# Tuning a nanobody against a plasmid stabilization system protein

The target is a plasmid stabilization system protein from Planctomycetota bacteria. Its site is a largely helical surface beside a strand, mixing nonpolar and charged side chains.

Target sequence: MKYTVVWSPTAEAKLAELWLESNDRADLTVAADRIDELLRRDAANVGESRSTVSRILIEPPLAILFDTSSDDRLATVWAVWRWTQEPH

Starting binder, a 124-residue nanobody: QVQLQESGGGLVQAGDSLRLSCAASGRTDNIIVMGWFRQAPGKEREFVAGIPFINGYTHYADFVKGRFTISRDNVKNTVYLQMNSLKPEDTAVYYCAAAEFDSYSPSPTLKEYWGQGTQVTVSS

Structure prediction before any mutation:
């Protein structure tokens, strides 16, 4: 089952910001591509549920918050951030 | 597919100002951010300033805050770096860079593009 993946304007702007300031832009690019691939293939089943309506997917060095609509075959990325193993 | 052309570099004296320009051409519809990086001899390339296209919110490296200003003109896909109060330490090759995120593709990818660079030399 294929999903259409869309990024909110806020999430897209954050991705651009992370790209500008990343020391490891190549790894960021690979993670973004992997996120898109996973969501398009099977968005309803990737990552982990964080509420009844939202899911988190971690693909280091990135993580995203997203939701899905199986009826519309739509995955929407609402937020993206740099994922680290040393949270504050 | 995207070509970046810098201009405006040159030799100036400490305290002078200089304005760099970067024009993007080719398939520019999916550029989401443009910015400036620099590399001095024997050093790693470092971020200077950038502007995401969707919100226009400018970003600066700590070392340039207050002296340099990035802007985007009303004509799509051109950015400028206004460099004031230049110091000999600002001597470097300055590179324009852009990132493309093509959400219309069946397999969207984040792609980056780099210009050839323009030399800025600040004499003491």
């Amino acid at each position: 089952m294929k999903y259409t993946v869309v990024w909110s304007p806020t999430a897209e702007a954050k991705l651009a910001e992370l790209w500008l300031e990343s020391n490891d832009r190549a790894d960021l690019t690979v993670a973004a591509d992997r996120i898109d691939e996973l969501l398009r293939r099977d968005a309803a089943n990737v990552g982990e549920s964080r509420s009844t309506v939202s899911r988190i997917l971690i693909e280091p060095p990135l993580a995203i918050l997203f939701d899905t609509s199986s009826d519309d075959r739509l995955a929407t990325v609402w937020a993206v951030w740099r994922w680290t193993q040393e949270p504050h | 597919q995207v070509q970046l052309q810098e201009s405006g570099g040159g030799l100036v004296q400490a305290g002078d100002s200089l304005r760099l320009s970067c024009a993007a051409s080719g398939r520019t519809d999916n550029i989401i951010v443009m910015g400036w990086f620099r590399q001095a001899p024997g050093k790693e390339r470092e971020f200077v300033a950038g502007i995401p296209f969707i919100n226009g919110y400018t970003h600066y490296a700590d070392f340039v805050k207050g002296r340099f200003t990035i802007s985007r003109d009303n004509v799509k896909n051109t950015v400028y770096l206004q460099m004031n109060s230049l110091k000999p330490e600002d001597t470097a090759v300055y590179y324009c860079a852009a990132a493309e995120f093509d959400s219309y593709s069946p397999s969207p990818t984040l792609k980056e593009y780099w210009g050839q660079g323009t030399q800025v030399t600040v004499s003491s």

The structures here are modeled, so every effect on binding is a prediction, not a measurement. Numbering runs sequentially along each chain, with no antibody scheme. All swaps are in the binder, and each design is built on and compared with the baseline, the best design so far.

## Design 1: A99R

Could A99R give the binder a tighter hold on the target?

Prediction: No, a looser hold. Ala99 in CDR3 rests against target Trp19. With arginine there, no reliable pose emerges, so the new contacts are unknown. A long, charged side chain may be hard to accommodate beside this aromatic ring.

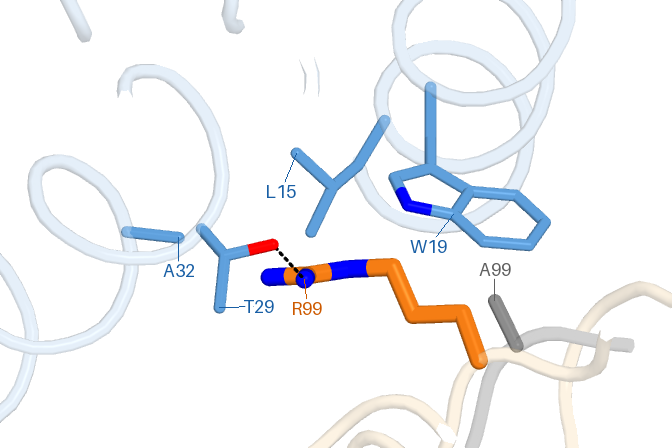
A99R near target Leu15, Trp19, Thr29 and Ala32, with the old side chain gray, the new one orange and target residues blue. The close-ups each come from a single predicted structure, whose polar contacts are dashed; the discussion ignores those that don't recur across predictions.

## Design 2: S103G

Briefly, how does S103G affect binding?

Prediction: It has little effect. Ser103 in CDR3 only grazes target Arg40, whereas glycine makes backbone hydrogen bonds with target Trp7 and Glu12. These bring no clear advantage, perhaps because a more flexible loop costs more to order. The baseline stays.

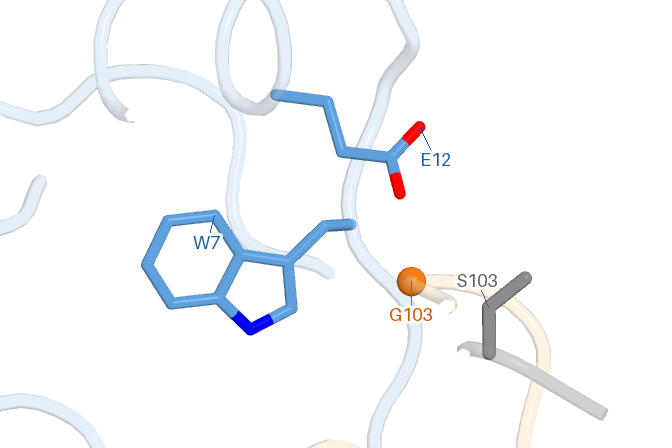
S103G with target Trp7 and Glu12, the old binder overlaid on the new pose.

## Design 3: P108A

Would the P108A variant bind less well than the baseline?

Prediction: No, it would bind better. Pro108 in CDR3 lies against target Asp36 and Arg40, while alanine has no consistent contact, so the contacts do not explain the gain. Removing proline's ring may let the loop settle more comfortably. P108A joins the baseline.

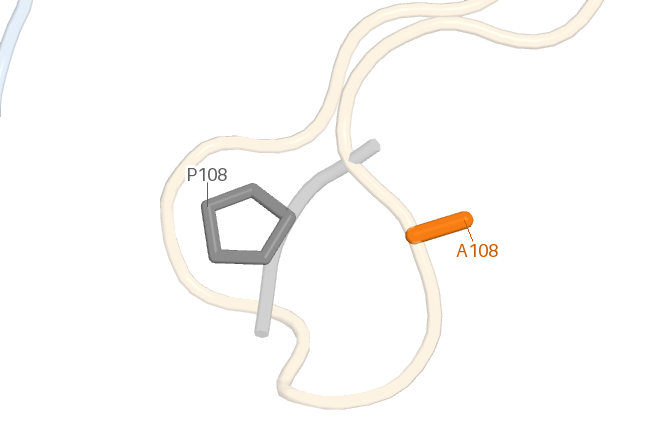
P108A, the old binder overlaid on the new pose, with no target residue near enough to draw.

## Design 4: P106T

Is P106T any cause for concern about binding?

Prediction: No, it should enhance it. In this baseline, Pro106 in CDR3 only brushes target Arg40. Threonine hydrogen-bonds to that residue through its backbone, while binder Ser103 loses such a bond. Relaxing another proline constraint may matter more than this exchange. P106T is kept.

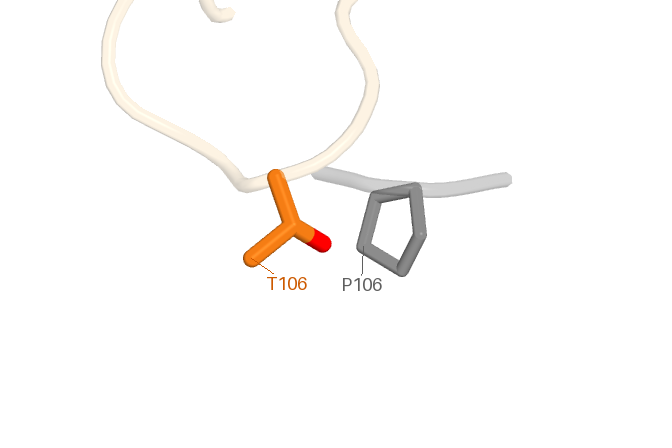
P106T, the old binder overlaid on the new pose, with no target residue within drawing range.

## Design 5: P52V and F101L

True or false: P52V with F101L strengthens binding?

Prediction: True, binding improves. In CDR2, Pro52 touches target Ala16 and Leu20, while valine covers Ala13 and Ala16. In CDR3, leucine keeps Phe101's contacts with target Trp7 and Leu15. Binder Phe37 also reaches target Trp19. The branched side chains may fit these nonpolar patches better, though neither swap can be credited alone. Both carry forward.

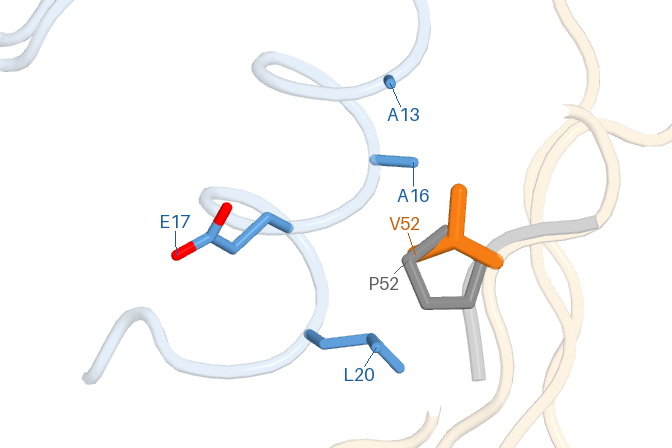
P52V beside target Ala13, Ala16, Glu17 and Leu20.

## Design 6: D29S, N30S, V33A and S103Y

What do D29S, N30S, V33A and S103Y do to affinity?

Prediction: They raise it. In CDR1, positions 29 and 30 have no lasting target contact before or after. Shortening Val33 to alanine gives up target Trp19 but retains Ala16 and Leu20.

In CDR3, tyrosine replaces a disengaged Ser103, packing on target Val6 and hydrogen-bonding to the backbone of Trp7. Binder Thr106 gains target Tyr3, and binder Ser107 bonds to target Arg40. A broader grip along the strand is a plausible reason, but the swaps are not separated. All four enter the baseline.

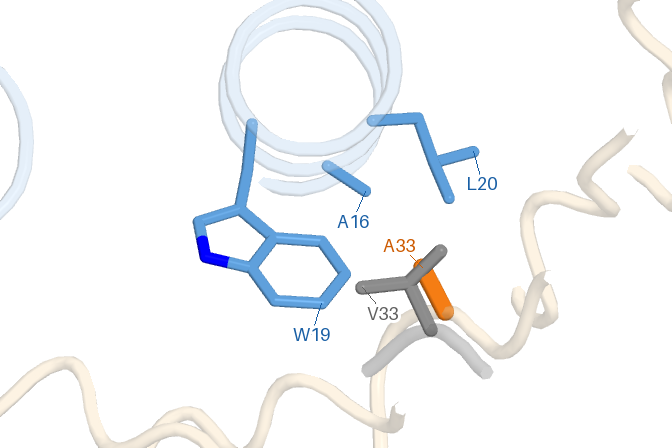
V33A beside target Ala16, Trp19 and Leu20.

## Design 7: E112P

Could E112P tighten the binder's hold?

Prediction: No, the hold stays similar. Glu112 in CDR3 both packs against and hydrogen-bonds to target Trp19. Proline keeps only the packing, which suggests the bond is dispensable. The swap is not adopted.

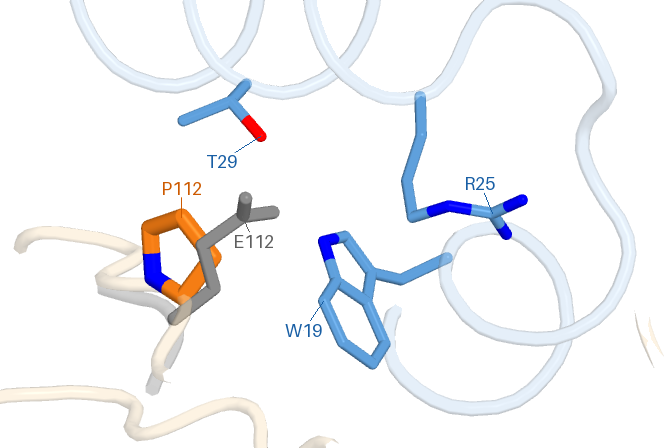
E112P near target Trp19, Arg25 and Thr29.

## Design 8: I32V, I54V, S107L and L110I

In brief, how does binding fare with I32V, I54V, S107L and L110I?

Prediction: It is severely impaired. Valine at CDR1 position 32 still touches target Glu12 and Ala16, while valine at CDR2 position 54 keeps Ala13 but loses Pro9. In CDR3, isoleucine at 110 adds target Trp19 and Thr29 to leucine's Leu15 and Ala32.

Leucine at 107 cannot reproduce serine's hydrogen bonds to target Asp36 and Arg40, and it makes no stable contact. That lost polar anchor is a likely contributor, though any of the swaps may share the blame.

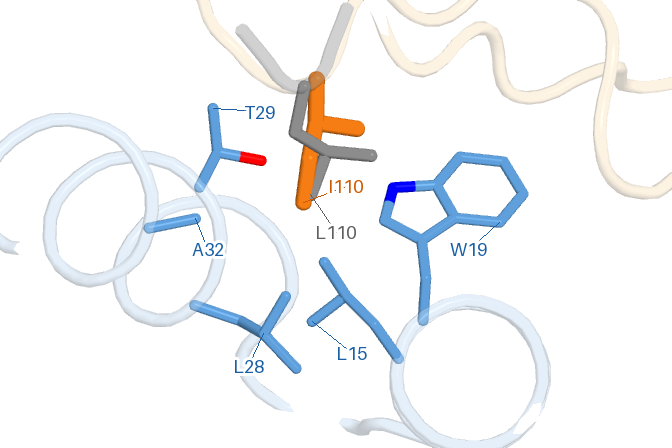
L110I among target Leu15, Trp19, Leu28, Thr29 and Ala32.

## Design 9: S105G

Would the S105G variant bind less well than the baseline?

Prediction: No, about as well. Neither serine nor glycine at this CDR3 position stays in contact with the target, so the hydroxyl appears to contribute little. The baseline is unchanged.

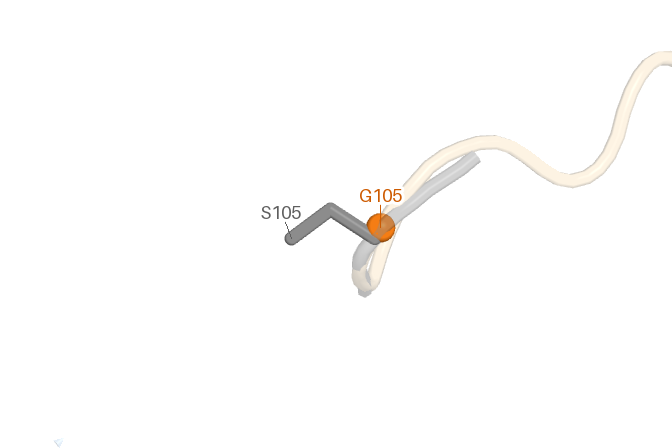
S105G, with no target residue close enough to show.

## Design 10: I54G

Should I54G raise any concern about binding?

Prediction: No, it seems to leave binding alone. Ile54 in CDR2 leans on target Pro9 and Ala13. Glycine gives up both, while binder Leu101 picks up target Glu12. Packing at 54 appears optional, but removing it offers no clear gain, so isoleucine stays.

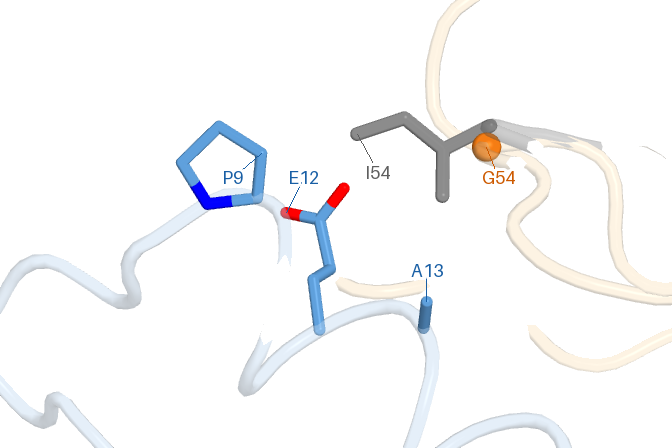
I54G near target Pro9, Glu12 and Ala13.

## Design 11: G35R, I54V, L101F and T106G

True or false: G35R, I54V, L101F and T106G together strengthen binding?

Prediction: False; binding gets much weaker. Gly35 in CDR1 scarcely meets target Leu20. Arginine presses against target Trp19, Leu20 and Arg25 and bonds to nearby backbone, but puts its positive charge close to Arg25's. Binder Phe47 loses target Leu20 and Glu21.

Val54 again lacks target Pro9, and Phe101 adds target Leu15 to its Trp7 contact. Glycine at 106 loses threonine's packing on target Tyr3 and Thr4 and its backbone bond with Val5. Crowding, repulsion and release of the strand could all contribute.

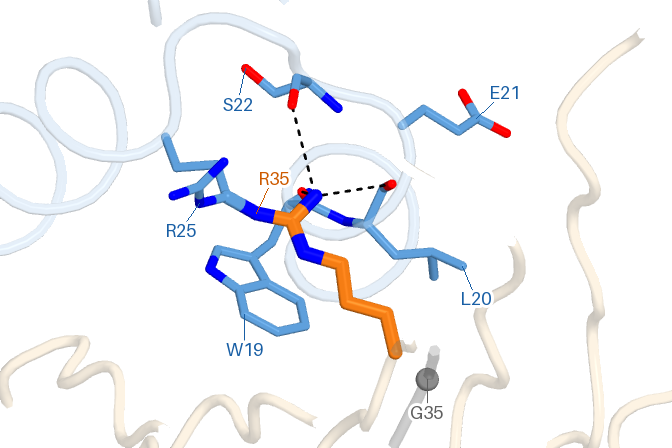
G35R beside target Trp19, Leu20, Glu21, Ser22 and Arg25.

## Design 12: A33V, A99L, T106G and A108T

What happens to affinity with A33V, A99L, T106G and A108T?

Prediction: It falls. Valine at 33 regains target Trp19, which leucine at 99 touches as alanine does. Threonine at 108 keeps alanine's backbone bond to target Asp36 and replaces packing on Val5 with hydrogen bonds to Val5's backbone, Asp36 and Arg40.

However, Gly106 trades threonine's strand contacts for a backbone bond to target Arg40, and binder Ser107 loses its bond to target Asp36. The new bonds may not repay these losses, though no single swap is isolated.

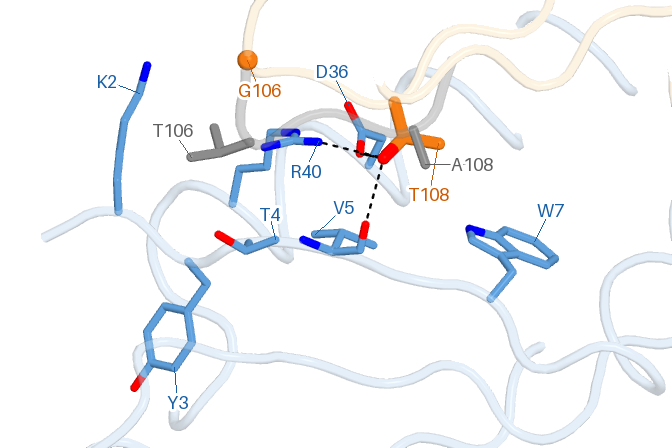
A108T and T106G with the target's Lys2 to Val5, Trp7, Asp36 and Arg40.

## Design 13: S107Y

Could S107Y give a tighter hold on the target?

Prediction: No, the hold loosens. Serine's hydrogen bonds to target Asp36 and Arg40 disappear, and tyrosine finds no steady partner. Neighboring binder Thr106 also lets go of target Tyr3, Thr4 and Val5. A small hydroxyl side chain seems to suit this charged pair while helping position the loop along the strand.

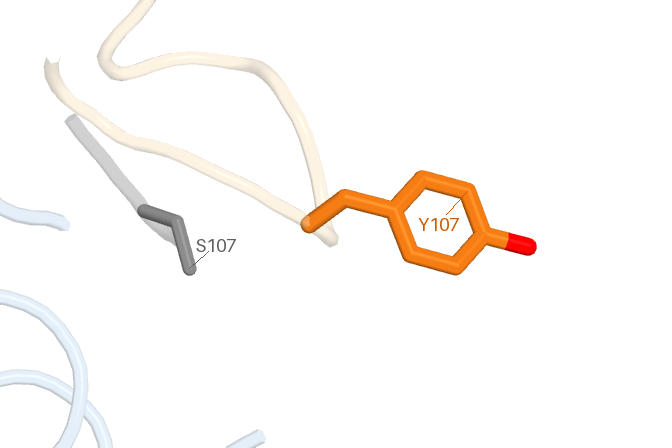
S107Y, the old binder overlaid on the new pose, with no target residue near enough to appear.

## Design 14: A99L and E112P

Briefly, what do A99L and E112P mean for binding?

Prediction: Little change. Leucine at 99 keeps target Trp19 and adds Ala16, while binder Ala33 loses target Ala16 and Leu20. Proline at 112 again retains packing on Trp19 without the hydrogen bond. Position 99 can apparently take some nonpolar bulk, so arginine's earlier trouble may reflect its charge or greater length. Neither swap is kept.

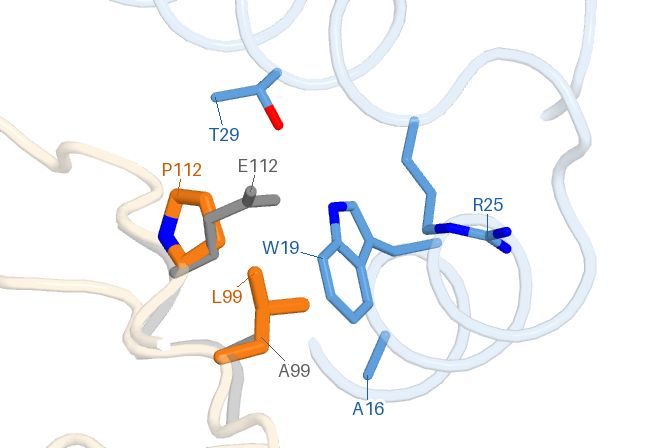
E112P and A99L near target Ala16, Trp19, Arg25 and Thr29.

## Design 15: I32V, A33G, V52A and S107G

Would a variant with I32V, A33G, V52A and S107G bind less well than the baseline?

Prediction: Yes, far less well. Every swap shrinks a side chain. Position 32 loses target Glu12, position 33 no longer packs firmly on Ala16 and Leu20, and position 52 merely skims Ala13, Ala16 and Glu17. Gly107 lacks serine's bonds to target Asp36 and Arg40, and binder His59 loses its bond to target Glu21. The combined loss of packing and polar anchors probably explains the drop.

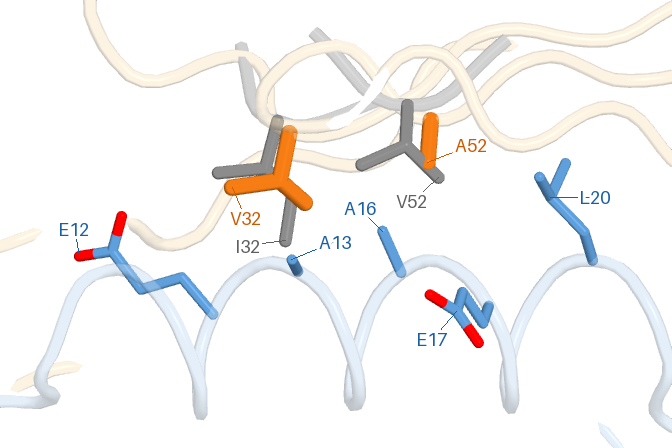
V52A and I32V along target Glu12, Ala13, Ala16, Glu17 and Leu20.

## Design 16: G50S

Is there reason to worry about binding with G50S?

Prediction: Yes, binding worsens sharply. Gly50 in CDR2 makes only glancing contact with target Leu20. Serine packs against it, and binder Ala33 loses target Ala16. These modest changes do not fully explain so large a drop. Glycine may leave Leu20 room that even a small polar side chain takes away.

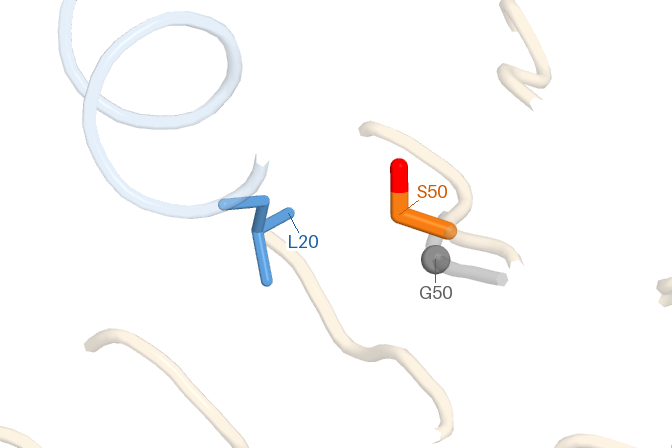
G50S beside target Leu20.

## The resulting binder

Design 6 is the best overall, with a confidently modeled interface and predicted binding far better than the starting nanobody's. It carries D29S, N30S, V33A, P52V, F101L, S103Y, P106T and P108A.

Final sequence: QVQLQESGGGLVQAGDSLRLSCAASGRTSSIIAMGWFRQAPGKEREFVAGIVFINGYTHYADFVKGRFTISRDNVKNTVYLQMNSLKPEDTAVYYCAAAELDYYSTSATLKEYWGQGTQVTVSS

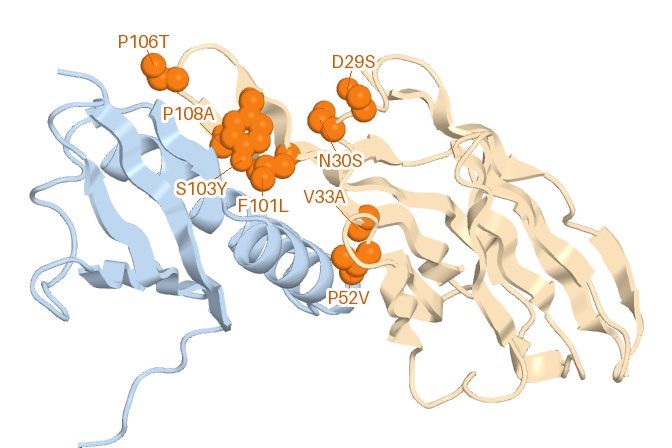
The whole final complex, with the target pale blue, the binder pale orange and side chains that differ from the start as orange spheres.

## What this target wants from a binder

The predictions favor compact nonpolar side chains along the target helix bearing Ala13, Ala16, Trp19 and Leu20. Binder Ile32, Ala33, Val52 and Ala99 supply these, with Gly50 apparently leaving room for target Leu20. Binder Phe37, Phe47 and His59 extend the contact to target Arg25, Glu21 and Glu17, while Leu101 covers target Trp7 and Leu110 covers target Leu15 and Ala32.

They also favor a CDR3 that follows the target strand from Tyr3 to Trp7, using Tyr103, Thr106 and Ala108. Beside it, position 107 does best with serine, hydrogen-bonding to target Asp36 and Arg40. Positions 54, 105 and 112 tolerate the single swaps tried.

The models argue against proline at 106 or 108, arginine at 99, serine at 50 and bulk at 107. Arginine at 35, glycine at 106 and shrinking several helix-facing side chains at once also look unfavorable, though that evidence comes only from combined swaps.